# A helical minibinder against a Gemmiger head-tail connector protein

The target is a head-tail connector protein from Gemmiger, or possibly one domain of it, and the binder has 72 residues.

Target sequence: MKLLEVDTATAASYCNVPDYDTDGIKVLETIVMPAAKARLESYTGMKAEALNEYEDVTVAYLALCSFLYDNRSMVVENDKENAVLDAFLAAYCVNLVPGAGDA

Starting binder sequence: SNKEEREAKILKLKIRLILKKIELMSIYIKYENNQDKLSKEEKEKMIKEMKELMKEIQEIMKEIKEEEKKLQ

Structure prediction before any mutation:
Amino acid sequence: MKLLEVDTATAASYCNVPDYDTDGIKVLETIVMPAAKARLESYTGMKAEALNEYEDVTVAYLALCSFLYDNRSMVVENDKENAVLDAFLAAYCVNLVPGAGDA
Amino acid sequence: SNKEEREAKILKLKIRLILKKIELMSIYIKYENNQDKLSKEEKEKMIKEMKELMKEIQEIMKEIKEEEKKLQ
Repeated sequence: MKLLEVDTATAASYCNVPDYDTDGIKVLETIVMPAAKARLESYTGMKAEALNEYEDVTVAYLALCSFLYDNRSMVVENDKENAVLDAFLAAYCVNLVPGAGDA
Repeated sequence: SNKEEREAKILKLKIRLILKKIELMSIYIKYENNQDKLSKEEKEKMIKEMKELMKEIQEIMKEIKEEEKKLQ
């Protein structure tokens, strides 16, 4: 399956969002799926149209959708998605994961 | 060509990197949200998993940089 062939129904099935959950489907379609696509473009440095030629990318897209949907309280507040990611990366940069200095 | 093969390798490494970062963030969020429910042993296991993923991420990032230099 190519990246641009993934529709809302396919993503909902992968993310375990039932079709009667109209609020969840709306969040998935209007927030999660665009955010996951934008994240892929940022990470790869490629536009979605170019990524569409690499079917392995679709696995990463669906994984991002599932992750962002499961943590959608962070995604719904777009500015906070970046803040959470930045805080997490800062924890790495300063070895703030408990016990990180043991190696 | 060697250029096209190298670009495809870099893309595959970037896909691996995304998946590893997702795995690490998932463990981190689970750890943070459940600290008062996790035993000391469970916390230590999760910290070890996160450290291992951090090392993998750093290795992948280094490999991407090396491959990108070869594209010059």

The site is largely helical and nonpolar. It includes the target's Tyr43, Thr44, Met46 and Tyr54, a stretch from Asp56 to Phe67, and another from Glu81 to Asn95. The starting binder lays its first helix across this surface.

All structures and binding outcomes here come from computation, not from laboratory measurement. Each candidate is made from the best design so far and compared with it.

## Helix 1 and the target's nonpolar face

Problem: The binder's Ile18, in helix 1, rests against the target's Tyr43 and Leu64. Would I18S hurt how this binder sticks to the target?

Solution: Yes, it is predicted to hurt, and the candidate is dropped. It has no reliable modelled placement on the target. Serine is small and polar, so it probably leaves bare the surface that isoleucine covers.

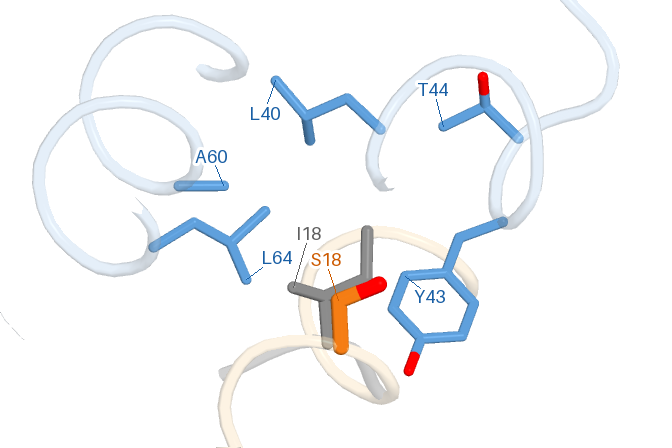
I18S overlaid on the earlier design's pose near Tyr43 and Leu64, with the old side chain gray, the new one orange and target residues blue, as in every close-up. Here and below, any dashes link polar atoms that lie close in one sampled model; the description keeps to bonds found in a majority of the models.

Problem: The binder's Ile22 touches the target's Ala63, Leu64 and Phe67, and its Ile29 also meets Phe67. Is there any binding benefit from I22M+I29S?

Solution: None. The pair is a predicted liability and is not kept. How this candidate would dock is uncertain. Flexible methionine may fit less snugly, or serine may uncover Phe67, but the two effects cannot be separated.

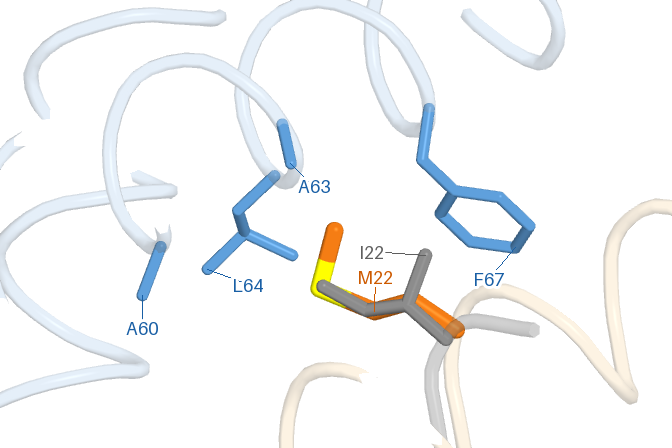
I22M beside the target's Ala60, Ala63, Leu64 and Phe67.

Problem: The binder's Met25 lies against the target's Phe67 and Leu85, while Met54, in helix 2, only grazes the target's Val97. Does M25S+M54Q cost us anything in binding?

Solution: No, it gains predicted binding, and both mutations are carried forward. Ser25 still touches Phe67, Gln54 brushes the target's Cys93 and Val97, and the binder's Lys21 now reaches the target's Leu89. Less bulk at position 25 may let the helix settle closer, though neither mutation can be credited alone.

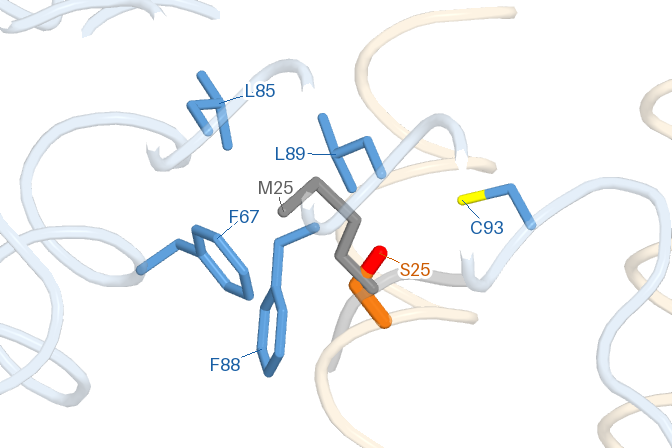
M25S among the target's Phe67, Leu85, Phe88 and Leu89.

Problem: The binder's Leu19 covers the target's Ala60. Were the binder to carry L19A, how would it fare against the best design so far?

Solution: Likely much worse, so leucine stays. The prediction finds no convincing arrangement for the complex. Because the target offers only a methyl group here, the binder probably needs a longer side chain to close the gap.

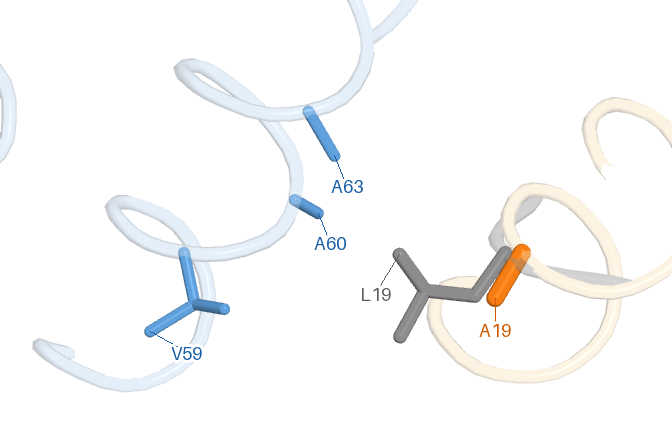
L19A opposite the target's Val59, Ala60 and Ala63.

Problem: The binder's Leu11 nestles among the target's Thr44, Met46, Leu51 and Tyr54. If the L11Y variant were made, would it lose grip?

Solution: Yes, its predicted grip loosens sharply, and it is set aside. No dependable binding mode emerges. A rigid ring tipped with a hydroxyl is probably too long and too polar for this pocket.

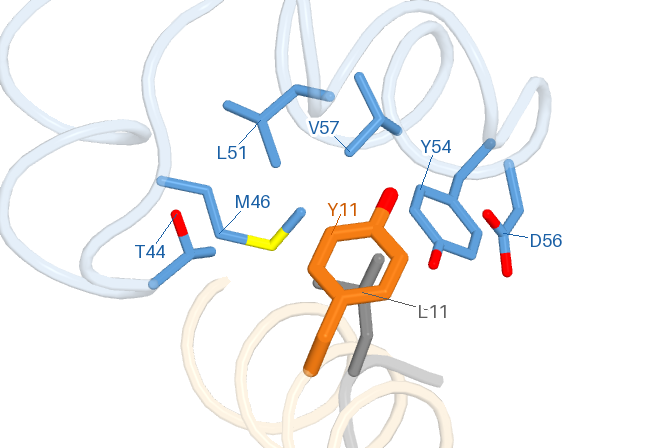
L11Y with the target's Thr44, Met46, Leu51, Tyr54 and Val57.

## Around the target's aromatic residues

Problem: The binder's Lys21, in helix 1, lies alongside the target's Leu89 and Cys93. Would K21I hurt how the binder sticks?

Solution: No, it should help, according to the prediction, and it joins the best design so far. Ile21 contacts the target's Leu89 and Tyr92, and the binder shifts position. Its Tyr28 now meets the target's Val84, and its Ile57 meets Tyr92. Isoleucine plausibly suits this greasy patch because it offers hydrocarbon without a charge that needs water.

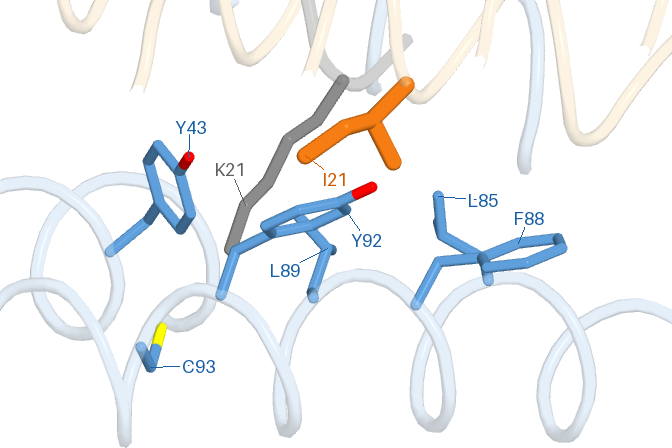
K21I near the target's Tyr43, Phe88, Leu89 and Tyr92.

Problem: The binder's Ile18 still sits against the target's Tyr43 and Leu64, and its Ser26 is just within reach of the target's Phe67. Does I18T+S26V bring any binding benefit?

Solution: None. It is a large predicted liability and is discarded. The model cannot place it with confidence. Threonine keeps isoleucine's branching but is shorter and polar, which makes it the likelier culprit given I18S. Val26 may also contribute.

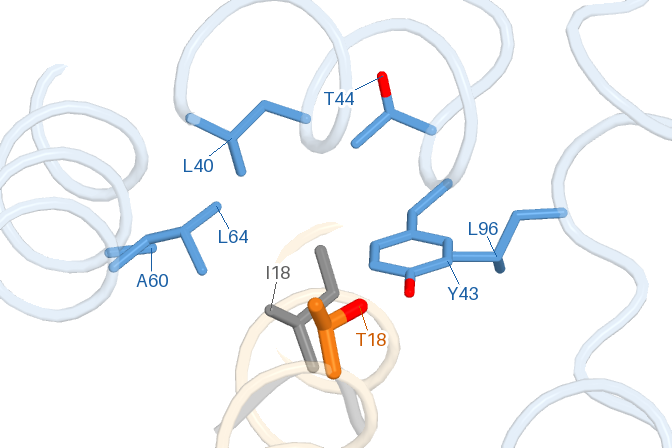
I18T near the target's Leu40, Tyr43, Thr44 and Leu64.

Problem: Consider a larger nonpolar residue in place of the binder's Ile18, facing the same Tyr43 and Leu64. Does I18F cost us any binding?

Solution: Yes, binding is predicted to fall, so isoleucine remains. Phe18 keeps those partners and adds the target's Leu40 and Leu89, while the binder's Met61 reaches the target's Leu96. However, the binder's Leu11 loses the target's Leu51 and Val57, and its Lys14 loses a hydrogen bond to the target's Thr44 backbone. The ring seems to gain local contact by prying neighbouring turns away.

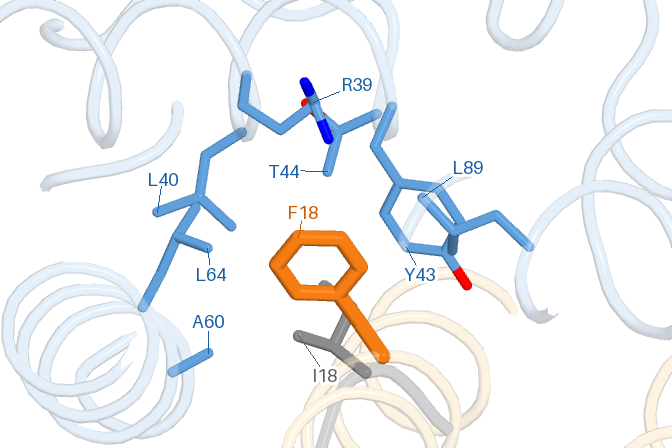
I18F among the target's Leu40, Tyr43, Leu64 and Leu89.

Problem: Toward opposite ends of helix 1, the binder's Ala8 skims the target's Tyr54, and its Ile29 touches the target's Phe67 and Glu81. How would a binder carrying A8F+I29R fare?

Solution: Likely far worse than the best design so far, and neither mutation is kept. Its placement is unresolved. Arginine could in principle pair with Glu81, but may cover Phe67 poorly, and phenylalanine may crowd Tyr54. Either could be responsible.

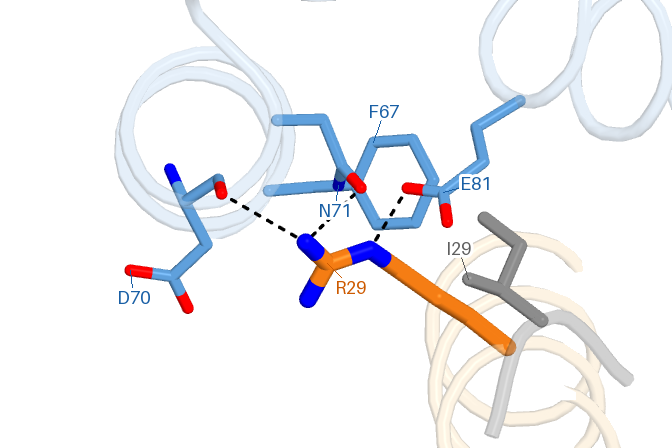
I29R near the target's Phe67, Asp70, Asn71 and Glu81.

## The pocket near Tyr54 and the edges of the site

Problem: The binder's Lys12, in helix 1, forms a salt bridge with the target's Asp56. If the K12S variant were made, would it lose grip?

Solution: No, its predicted grip stays about the same, and the best design so far is unchanged. Ser12 has no lasting partner, and the binder's Ile15 trades contact with Asp56 for the target's Ala60. The salt bridge probably adds little because water competes for both charges.

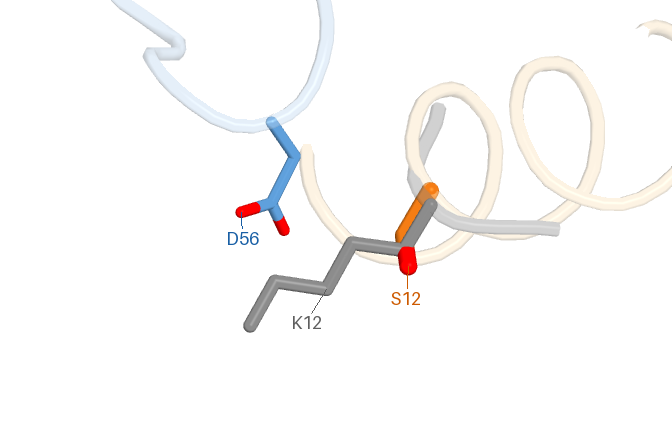
K12S opposite the target's Asp56.

Problem: The binder's Leu11 is surrounded by the target's Thr44, Met46, Leu51, Tyr54 and Val57. Would L11Q hurt binding?

Solution: Yes, it is predicted to hurt badly, and leucine is retained. The complex has no trustworthy modelled arrangement. Glutamine is near leucine in size, but burying its amide is costly. Together with L11Y, this suggests that the pocket favors a fully nonpolar side chain of moderate size.

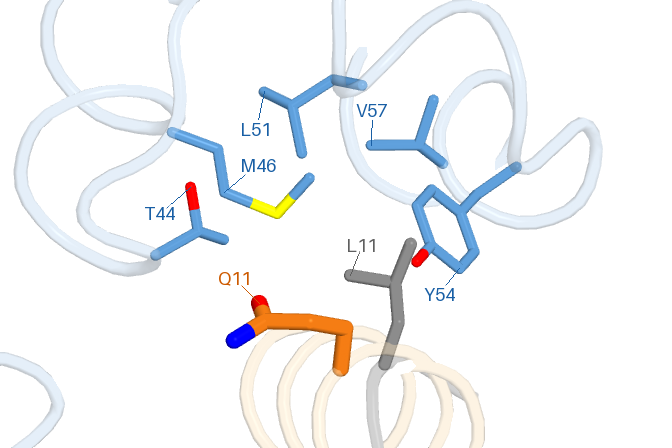
L11Q with the target's Thr44, Met46, Leu51, Tyr54 and Val57.

Problem: The binder's Leu24, in helix 1, leans on the target's Phe88. Is there any binding benefit from L24I?

Solution: No benefit and no harm are predicted, so the mutation is not adopted. Ile24 touches the same ring. This contact appears to tolerate a change in branching when size and nonpolar character are preserved.

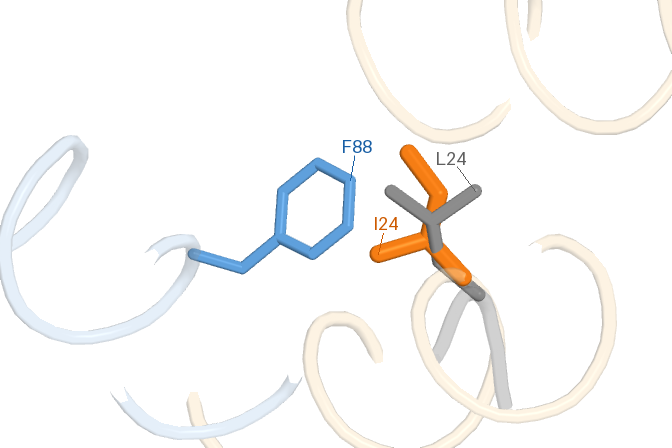
L24I beside the target's Phe88.

Problem: The binder's Ile64, in helix 2, has no consistent contact with the target. Does I64W cost us anything?

Solution: Yes, some predicted binding is lost, and the candidate is dropped. Trp64 reaches the target's Cys93 and Leu96, and the binder's Lys14 and Ile15 pick up Leu96 and Ala60, respectively. Meanwhile the binder's Leu11, Ile15 and Ile18 lose the target's Val57, Asp56 and Leu64, in that order. Bulk at the edge may tilt helix 1 out of its preferred seat.

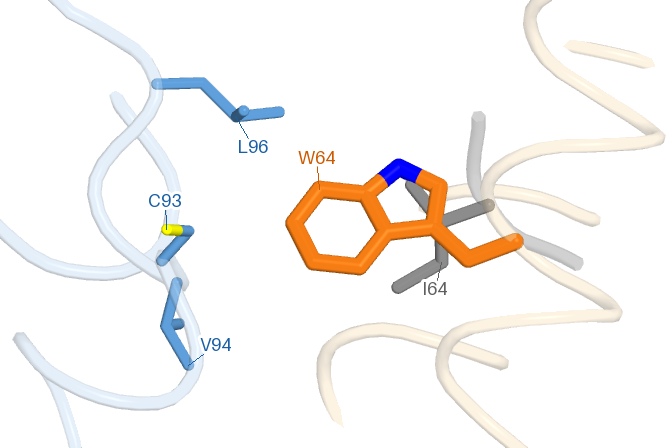
I64W near the target's Cys93, Val94 and Leu96.

## The central turns of helix 1

Problem: The binder's Ile18 bridges the target's Tyr43 and Leu64. Were the binder to carry I18K, how would it fare?

Solution: Likely far worse, so it is not kept. Its docking is too uncertain to read contacts from. Lysine would probably bury a charge among nonpolar groups. Taken together, the substitutions here suggest that both size and hydrophobicity matter.

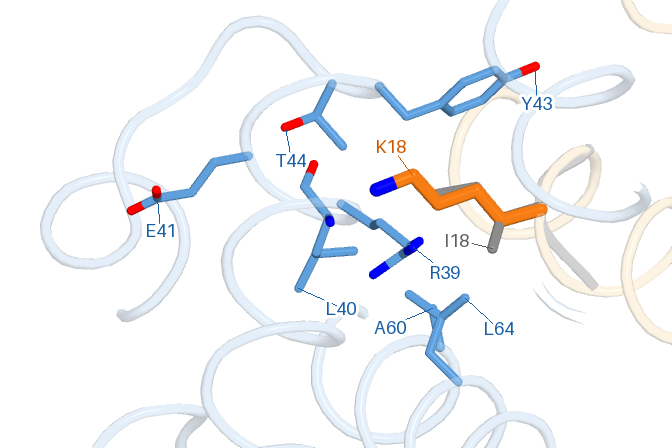
I18K overlaid on the earlier design's pose near the target's Leu40, Tyr43 and Leu64.

Problem: The binder's Ile22 meets the target's Ala63, Leu64 and Phe67, while its Glu68, in helix 2, has no regular target partner. If the I22S+E68A variant were made, would it lose grip?

Solution: Yes, its grip is expected to loosen greatly, and both mutations are discarded. No clear bound arrangement appears. Losing isoleucine's central nonpolar contact is the more plausible cause, although E68A is not tested separately.

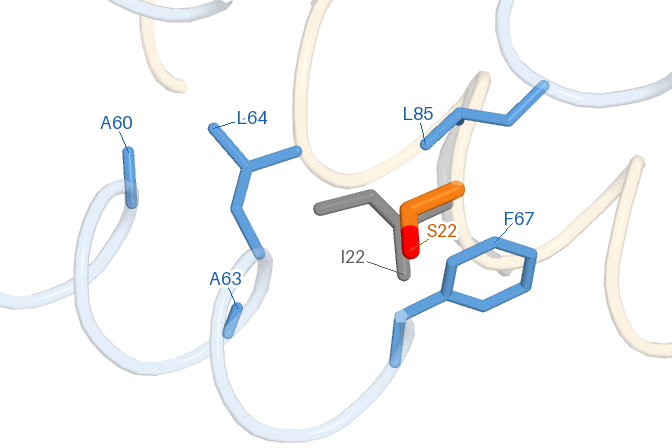
I22S overlaid on the earlier design's pose near the target's Ala63, Leu64 and Phe67.

Problem: The binder's Ser25 now touches the target's Phe67 and Leu85. Would S25R hurt how the binder sticks?

Solution: Yes, the predicted damage is large, and serine stays. The model fails to settle on a placement. The starting design accommodates methionine here, so arginine's charge, along with its extra length, is the likely difficulty between these nonpolar residues.

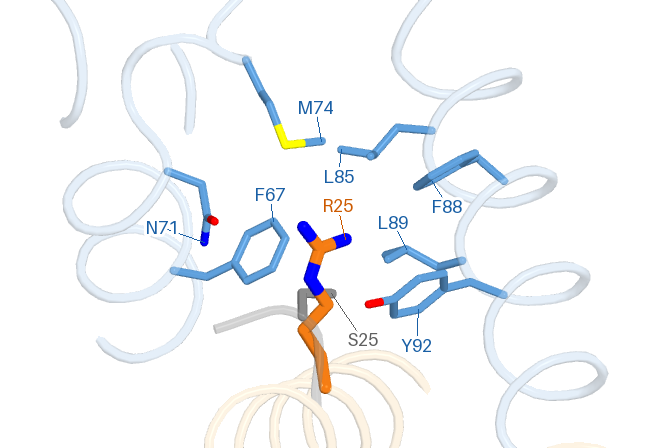
S25R among the target's Phe67, Asn71, Leu85 and Phe88.

Problem: The binder's Leu17 rests against the target's Leu96. Is there any binding benefit from L17A?

Solution: Yes, a large predicted benefit, and the mutation is carried forward. Ala17 contacts the target's Tyr43 instead, and the binder's Ala8 now sits against the target's Tyr54. New hydrogen bonds link the binder's Lys14 to the target's Asn95 and the binder's Gln54 to the target's Tyr92. Leucine may have acted as a spacer, with alanine letting the helix and the target's loop fit together more closely.

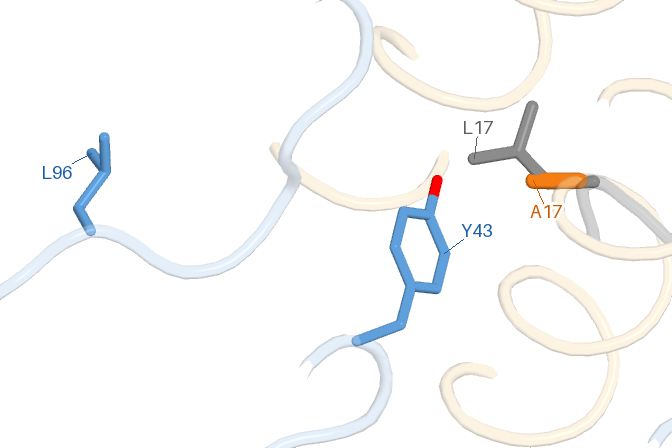
L17A near the target's Tyr43 and Leu96.

Problem: The binder's Lys14 lies against the target's Thr44 and Val94, and hydrogen bonds to the Thr44 backbone and to Asn95. Does K14I cost us anything in binding?

Solution: Yes, predicted binding drops, and lysine is retained. Ile14 touches the target's Tyr43 and Val94 but cannot make those hydrogen bonds. The binder's Ala8 and Ala17 also lose their contacts with the target's Tyr54 and Tyr43. Unlike the former Lys21, this lysine has polar partners for its tip, which probably explains why the same swap fares differently.

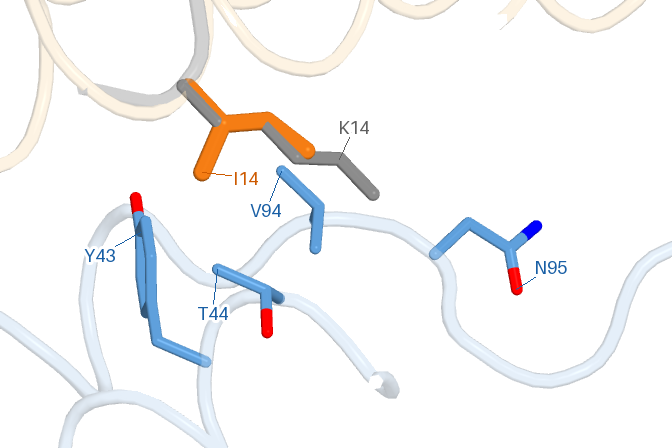
K14I with the target's Tyr43, Thr44, Val94 and Asn95.

## The whole interface

The best design overall carries L17A+K21I+M25S+M54Q. It is predicted to bind far better than the starting design, and its interface is modelled with confidence.

Final binder sequence: SNKEEREAKILKLKIRAILKIIELSSIYIKYENNQDKLSKEEKEKMIKEMKELQKEIQEIMKEIKEEEKKLQ

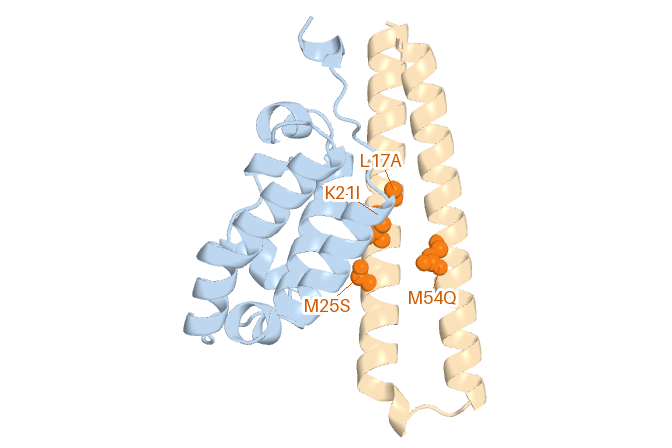
The final complex, with the target pale blue, the binder pale orange and the side chains that differ from the start as orange spheres.

The predictions favor a stripe of medium-sized aliphatic side chains along helix 1. The binder's Leu11 fills the target's Met46 and Tyr54 pocket, Ile18 spans Tyr43 and Leu64, Leu19 covers Ala60 in the early models, and Ile21 meets Tyr43, Phe88, Leu89 and Tyr92. The binder's Ile22 and Ile29 against the target's Phe67 also look worth keeping, though they were only changed in paired mutations. Position 24 accepts leucine or isoleucine.

Beside that stripe, the predictions favor alanine at binder position 17 and, less certainly, serine at 25. The binder's Lys14 is favored for its hydrogen bonds, whereas the Lys12 salt bridge appears dispensable. Helix 2 lends support through Gln54, Ile57, Met61 and Ile64, against the target's Tyr92 and Val94.

The predictions argue against polar or charged replacements at binder positions 11 and 18, shortening Leu19, arginine at 25, and large rings at 11, 18 or 64. Added bulk can create new contacts and still lower predicted binding, apparently by disturbing the fit of helix 1 as a whole.